Scientist: A methionine near the end of the target's chain marks one edge of a helical site. The target is an extracellular protein from Pseudomonadota, and the binder is a nanobody, numbered sequentially rather than by an antibody scheme.

Target: MQILRGFVLLGAVTALFPMAPVTAEEEFPLAINVRQMHMETALTAARAAMAACRAEGIQVGVTVVDRRGTEQVVLRDVVAPHLTLAVSRMKAYTANEMSVATSALEEDGPDSPLAHVPGLFLGAGGVPIEAGGVYYGAIGVSGASTGIQDEACARAGAEAVEIELEMSL

Starting nanobody: EVQLVESGGGLVQPGGSLRLSCTASGMKSVILAMGWYRQAPGNQRELAATIYIFGETIYADSVKGRFTISRDKNTVYLQMNSLKPEDTAVYYCHLLYYKSLSGTGRYWGQGTQVTVSS

Backbone model:
């Protein structure tokens, strides 16, 4: 609050008309720190997502990406099709880039300008990994008969690590 | 309905040991994580230890090397050794459980008091 070099000082005697609030931070850091998941945390999320789908009798591919959209963990259950690797990656990437569950992008699907952006998947199955107001990346699941089921698995994975990440702040 | 039954708390001298247990019942699907959180008077609830479905564990730095979490099916245990006065808190069992398309359910025990004093 250092814009206030105007008039505060002189005195308890002067009645001031009420004015604007002051304003803003004058200082910004030259650099910032960004929290990232340890690889083991990302693996825990991925395995929890796979376990959730296995509880439904479904074998899937799972991808966890960091805040940069780079894969930290990739798992494929033994009978999940090879395509689940690409699709789970695209779902994770999309959820990371848009900071929303990819189901939120489904309504705009083929008509969205985003439909023309390479590498995005505008359908359910990707979920951000967020805790305590901090985004860590995202998790994507592919291989269930519906995107809603893929997303339920992805959300189970994200939620498996959420409270511990939050409490580590 | 999901239920958590905790036991094992009490009063102990510094340097002593206690073992907490918590049994979960009423789940229809898979347990993703179980653990223990604690809350001292005037403080926020904090992690003590968590064990995940496949056996990976995490501990708060303040308890590493003194506490050991383990799980046998639906029961989680916390072996607390070398107890210190600062470990005095209410310890809450925590369960994360997969609920199918509803996502997950997060459940807390009623809490058990651990008091470490001379």
């Amino acid at each position: 609050m250092q814009i206030l070099r105007g008039f505060v000082l002189l005195g308890a005697v002067t009645a001031l008309f009420p004015m604007a609030p002051v304003t803003a931070e004058e200082e910004f850091p030259l650099a910032i720190n960004v929290r990232q998941m340890h690889m083991e945390t990302a693996l825990t999320a991925a395995r929890a997502a796979m376990a959730a789908c296995r509880a439904e009798g479904i074998q899937v591919g799972v991808t966890v990406v960091d805040r940069r959209g780079t894969e930290q963990v990739v798992l494929r259950d033994v009978v999940a099709p090879h395509l689940t690797l690409a699709v789970s990656r695209m779902k994770a990437y999309t959820a990371n880039e848009m900071s929303v569950a990819t189901s939120a992008l489904e309504e705009d699907g083929p008509d969205s300008p985003l439909a023309h952006v390479p590498g995005l998947f505008l359908g359910a199955g990707g979920v951000p990994i967020e805790a305590g107001g901090v985004y860590y990346g995202a998790i994507g699941v592919s291989g269930a008969s519906t995107g809603i089921q893929d997303e339920a698995c992805a959300r189970a994975g994200a939620e498996a690590v959420e409270i511990e990440l939050e409490m580590s702040l | 309905e999901v239920q958590l039954v905790e036991s094992g708390g009490g009063l102990v001298q510094p340097g002593g040991s206690l073992r907490l247990s918590c049994t979960a019942s009423g789940m229809k699907s898979v347990i993703l994580a179980m653990g223990w959180y604690r809350q001292a008077p005037g403080n926020q609830r904090e992690l003590a230890a968590t064990i995940y479905i496949f056996g990976e564990t995490i501990y708060a730095d303040s308890v590493k090397g003194r506490f050991t979490i383990s799980r046998d099916k639906n029961t989680v245990y916390l072996q607390m050794n070398s107890l210190k006065p600062e470990d005095t808190a209410v310890y809450y069992c925590h369960l994360l459980y997969y609920k199918s398309l509803s996502g997950t359910g997060r459940y807390w025990g009623q809490g058990t008091q651990v008091t470490v004093s001379s």

Colleague: Every structure and binding effect here is predicted, and none is measured. Each round is compared with the template, the best design so far.

Scientist: What does Phe54 to Leu do in the binder's CDR2?

Colleague: It is predicted to destabilize the complex greatly. Phe54 rests against target Thr44 and Arg47, and with leucine the nanobody has no reliable placement. A smaller, nonaromatic side chain may cover that surface too poorly.

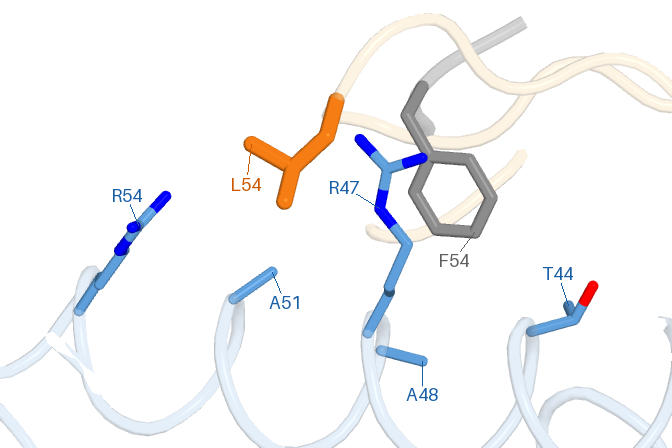
Phe54 to Leu beside target Thr44, Arg47 and Ala51, with the old side chain gray, the new one orange and target residues blue. In every panel, a dashed line is a polar contact in that particular model; only those that persist from model to model count as bonds in the text.

Scientist: What about Ser29 to Phe, Tyr52 to Trp, His94 to Phe and Arg106 to Leu, across all three loops?

Colleague: That variant is far less likely to bind, by the model. In the template, Tyr52 touches target Thr44 and hydrogen-bonds to Glu164, while Arg106 meets the target's Glu159 backbone and Ile163. The other two only graze the target. With no dependable new pose, the blame cannot be divided.

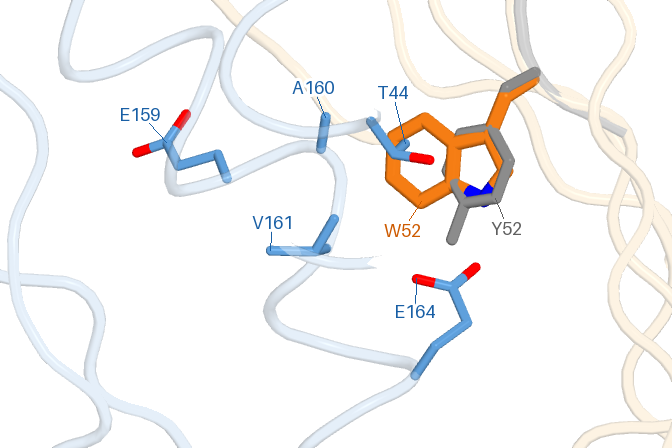
Tyr52 to Trp, overlaid on the earlier pose, near target Thr44 and Glu164.

Scientist: And Phe54 to Trp?

Colleague: It is predicted to stabilize the complex, and it enters the template. Trp54 lies across target Arg47, Ala48 and Ala51, where the small alanines plausibly leave room for a broad ring. Elsewhere, binder Thr50 and Tyr52 lose hydrogen bonds to target Glu164, which gains a salt bridge from binder Arg106.

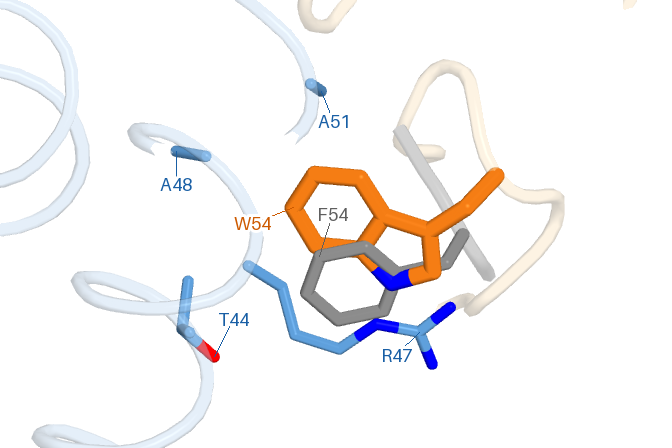
Phe54 to Trp with target Thr44, Arg47, Ala48 and Ala51.

Scientist: How does Tyr98 to Phe fare in CDR3?

Colleague: It gives a poorer predicted binder. The ring still sits among target Ala52, Ala152 and Ala156, but removing the hydroxyl removes hydrogen bonds to target Glu56 and Gln149. That probably explains the cost in this template.

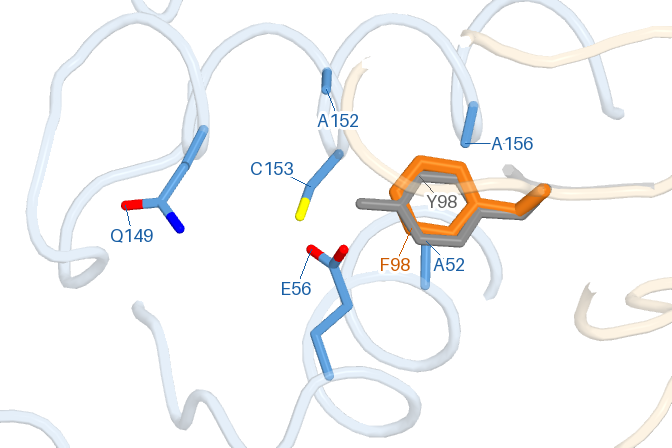
Tyr98 to Phe with target Ala52, Glu56, Gln149 and Ala156.

Scientist: Suppose Tyr98 to Phe comes with Trp54 to Tyr and Ser100 to Gly?

Colleague: Predicted binding is about unchanged, so the template stays. Tyr54 keeps target Arg47 and Ala51, loses Ala48 and hydrogen-bonds to target Arg54. Binder positions 98 and 100 both give up hydrogen bonds to target Glu56. Something apparently offsets the cost of Phe98, but no mutation is isolated.

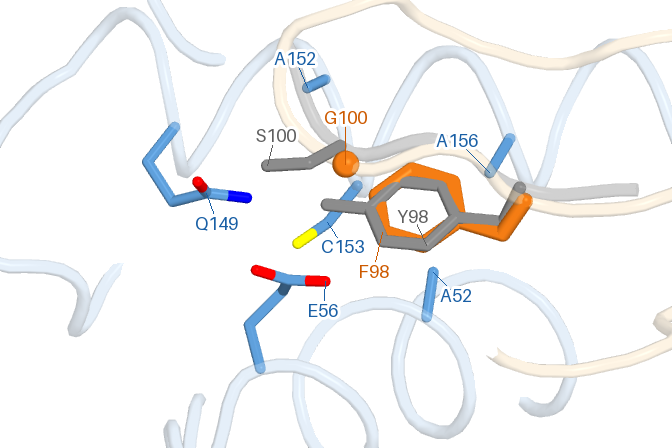
Tyr98 to Phe and Ser100 to Gly near target Glu56, Gln149 and Ala152.

Scientist: What of Ile58 to Leu in CDR2, with Leu96 to Phe and Tyr97 to Gln in CDR3?

Colleague: Together they make a better predicted binder, and all three carry forward. Leu96 touches target Ala160, whereas Phe96 also reaches Glu159. Leu58 only brushes the target, and position 97 has no lasting contact before or after. The ring's wider coverage may help, though the credit belongs to the set.

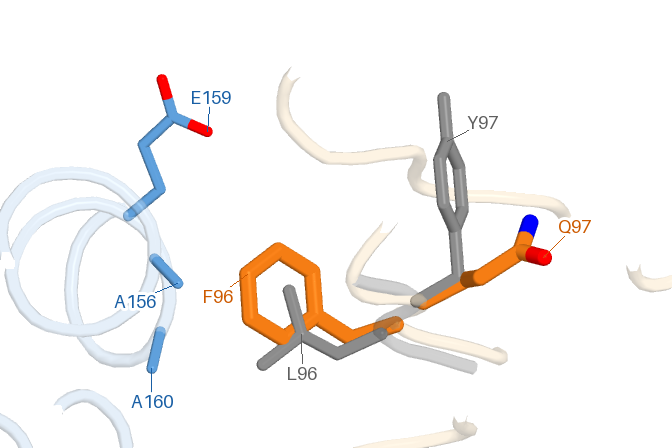
Leu96 to Phe and Tyr97 to Gln with target Ala156, Glu159 and Ala160.

Scientist: And Val30 to His in CDR1, with Phe96 to Trp and Ser100 to Lys?

Colleague: The model makes binding much less likely. In the template, Val30 meets target Ala55, Phe96 covers Glu159 and Ala160, and Ser100 hydrogen-bonds to target Glu56. All three replacements are bulkier and might crowd the interface, but there is no trustworthy pose to confirm it.

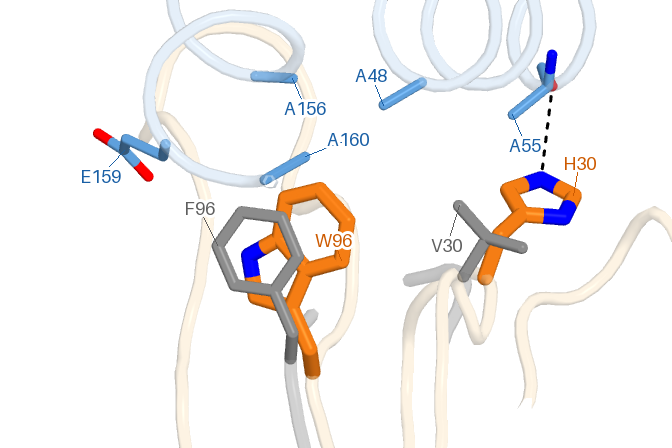
Phe96 to Trp and Val30 to His near target Ala55, Glu159 and Ala160.

Scientist: What does Ser100 to Gly do alone?

Colleague: It leaves predicted stability about level, and serine stays. Glycine loses the hydrogen bond to target Glu56 and only skims that residue and Ala152, which suggests the bond contributes little overall.

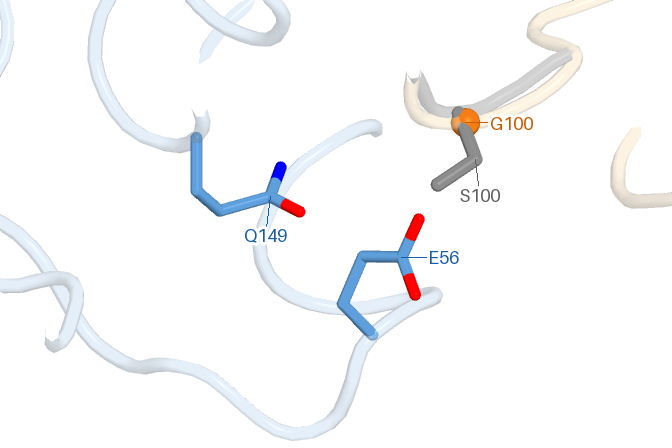
Ser100 to Gly beside target Glu56 and Gln149.

Scientist: How about Tyr52 to Ser in CDR2?

Colleague: That is predicted to destabilize the complex severely. Tyr52 leans on target Thr44, and serine leaves the nanobody without a convincing pose. Since the template already lacks this tyrosine's hydrogen bond to target Glu164, the ring's bulk is probably what matters.

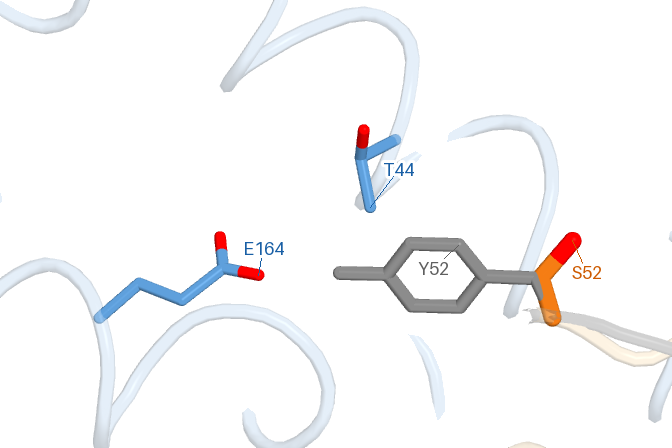
Tyr52 to Ser, overlaid on the earlier pose, with target Thr44 and Glu164.

Scientist: What follows from Trp54 to Ile, Tyr98 to His and Thr104 to Lys?

Colleague: A far poorer predicted binder, whose placement is uncertain. Two large rings lying on target alanines give way to smaller groups, and CDR3 loses the Thr104 hydroxyl that bonds to target Glu159. Isoleucine may share leucine's shortcoming at position 54, but any of the three could contribute.

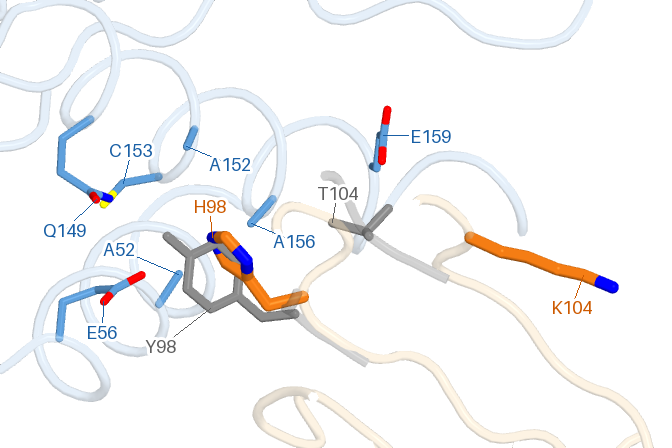
Tyr98 to His and Thr104 to Lys, overlaid on the earlier pose, near target Glu56, Ala156 and Glu159.

Scientist: Take Lys28 to Leu in CDR1 and the binder's own Glu56 to Asp in CDR2, plus Tyr98 to Phe and Ser100 to Gly.

Colleague: This combination is more likely to bind, by the model, and becomes the template. Position 28 makes no steady contact either way, and Asp56 just grazes target Arg47. Phe98 adds packing on target Ala152, while the hydrogen bonds from positions 98 and 100 disappear. These contacts do not readily explain the gain.

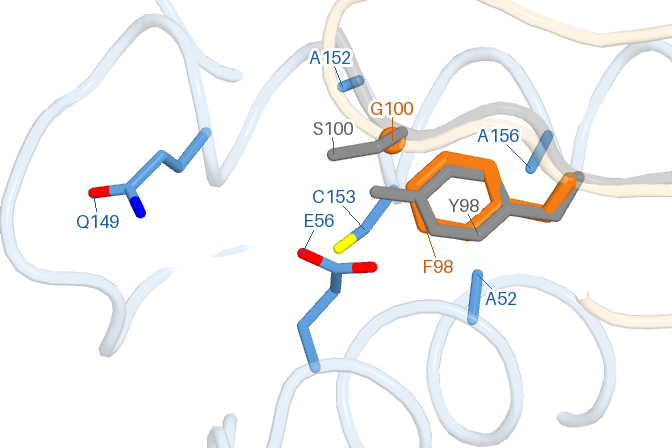
Tyr98 to Phe and Ser100 to Gly with target Ala52, Glu56, Ala152 and Ala156.

Scientist: What about Leu32 to Met in CDR1, with Phe98 to Tyr and Gly100 to Glu?

Colleague: They are predicted to destabilize the complex. Met32 adds target Ala48 to its contacts with Ala51 and Ala52, and Tyr98 hydrogen-bonds to target Gln149. However, Glu100 presses against target Glu56, and repulsion between the acids may outweigh those additions.

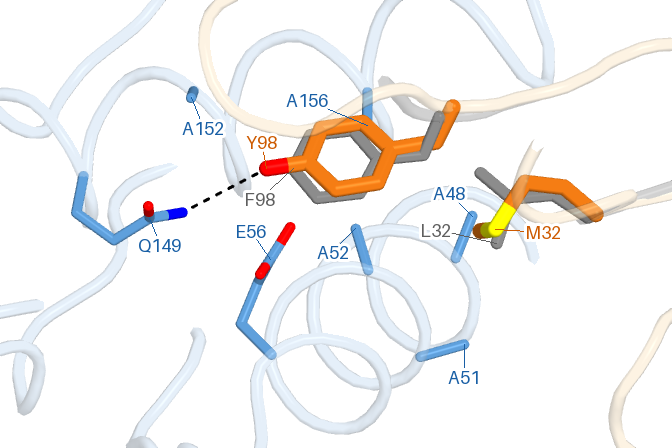
Phe98 to Tyr and Leu32 to Met near target Ala48, Ala51, Ala52 and Gln149.

Scientist: And Leu101 to Val in CDR3?

Colleague: Binding is about equally likely, by the model, so leucine remains. Both side chains sit against target Ile148 and Gln149, and the shorter hydrophobic group seems sufficient.

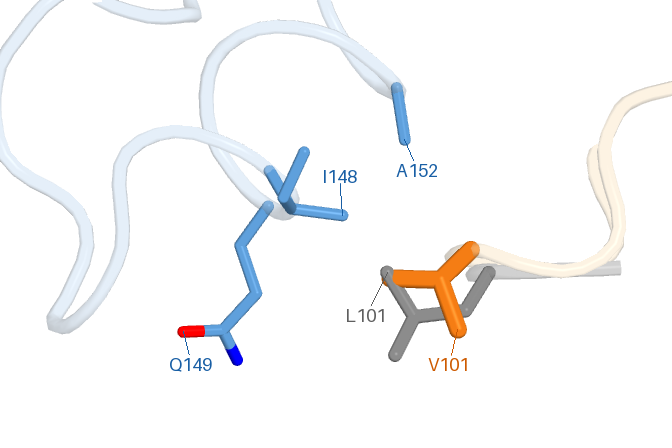
Leu101 to Val with target Ile148, Gln149 and Ala152.

Scientist: What happens with Trp54 to Lys?

Colleague: It yields a much poorer predicted binder, with no settled pose. Trp54 in this template spans target Thr44, Arg47, Ala48 and Ala51. Lysine lacks that flat face and would bring positive charge near the arginine, and either could hurt.

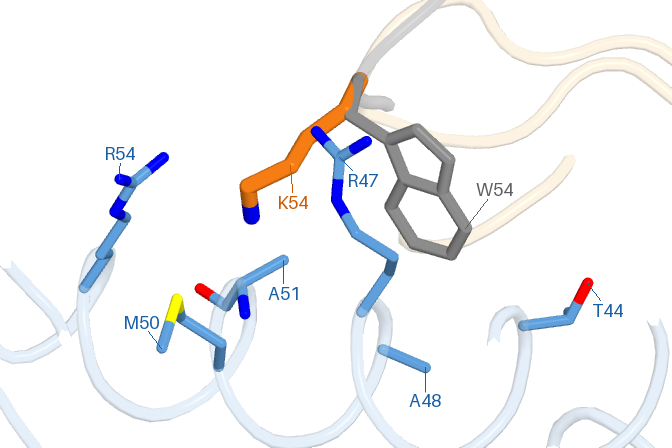
Trp54 to Lys, overlaid on the earlier pose, near target Thr44, Arg47, Ala48 and Ala51.

Scientist: How do Val30 to Ala, Thr50 to Asp, Leu101 to Met and Thr104 to Leu fare?

Colleague: They are predicted to destabilize the complex strongly. Ala30 scarcely reaches target Ala55, and Asp50 in CDR2 puts an acid beside target Glu164, which loses its hydrogen bond from binder Tyr37. Met101 keeps leucine's contacts, while Leu104 packs more widely but drops the bond to target Glu159. Framework packing on target Ile163 and Met167 also recedes. Repulsion and lost contacts may both contribute.

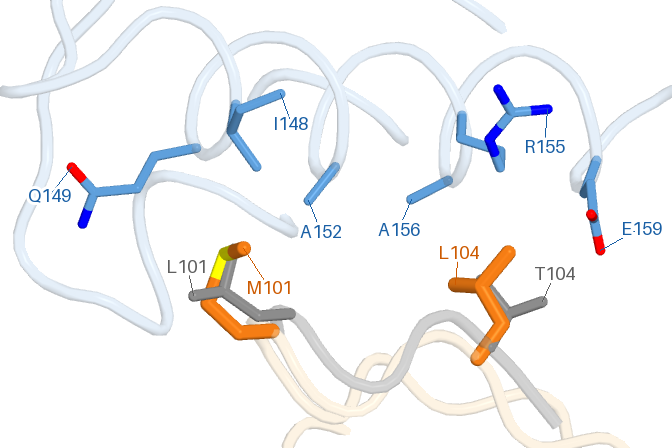
Leu101 to Met and Thr104 to Leu with target Ile148, Gln149, Arg155 and Glu159.

Scientist: And Arg106 to Lys in CDR3?

Colleague: Predicted stability hardly moves, and arginine stays. Lysine keeps the hydrogen bond to the target's Glu159 backbone and the contact with Ile163. It adds a salt bridge to target Glu162 without evident benefit, perhaps because water competes for those charges.

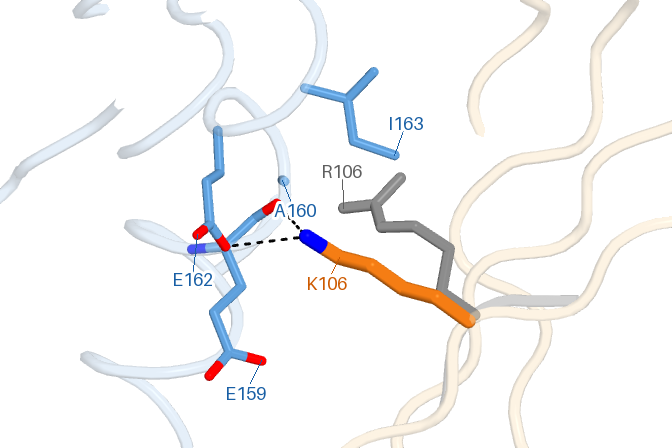
Arg106 to Lys with target Glu159, Glu162 and Ile163.

Scientist: Which design comes out best overall?

Colleague: The template from round eleven, a far better predicted binder than the start. It carries Lys28 to Leu, Phe54 to Trp, Glu56 to Asp, Ile58 to Leu, Leu96 to Phe, Tyr97 to Gln, Tyr98 to Phe and Ser100 to Gly, and its interface is modelled with confidence.

Final nanobody: EVQLVESGGGLVQPGGSLRLSCTASGMLSVILAMGWYRQAPGNQRELAATIYIWGDTLYADSVKGRFTISRDKNTVYLQMNSLKPEDTAVYYCHLFQFKGLSGTGRYWGQGTQVTVSS

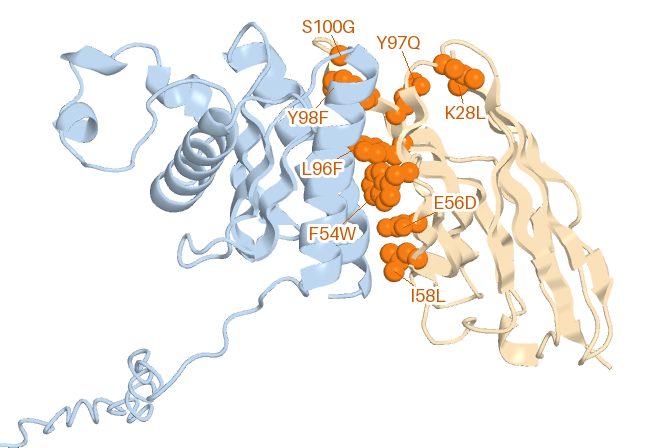
The whole final complex, with the target pale blue, the binder pale orange and side chains that differ from the start as orange spheres.

Scientist: So what does this target want from a binder?

Colleague: The predictions favor aromatic rings laid over its alanine-rich helices. The clearest cases are binder Trp54 across target Arg47, Ala48 and Ala51, and binder Tyr52 against target Thr44. Binder Phe96 and Phe98 extend the coverage, though both succeed only within combinations, and tyrosine wins at 98 when compared alone.

Around the rings, the favored design has aliphatic side chains at binder positions 30, 32 and 101, with leucine or valine serving at 101. It hydrogen-bonds to target Glu159 through Thr104 and Arg106, where lysine also serves. Framework Tyr37, Arg45 and Trp108 cover the target's Ile163, Glu164 and Met167.

The predictions argue against leucine or lysine at binder position 54 and serine at 52. Less certainly, since the evidence comes from combined mutations, they disfavor acids at binder positions 50 and 100, which face target glutamates. An extra hydrogen bond or salt bridge does not by itself ensure better predicted binding.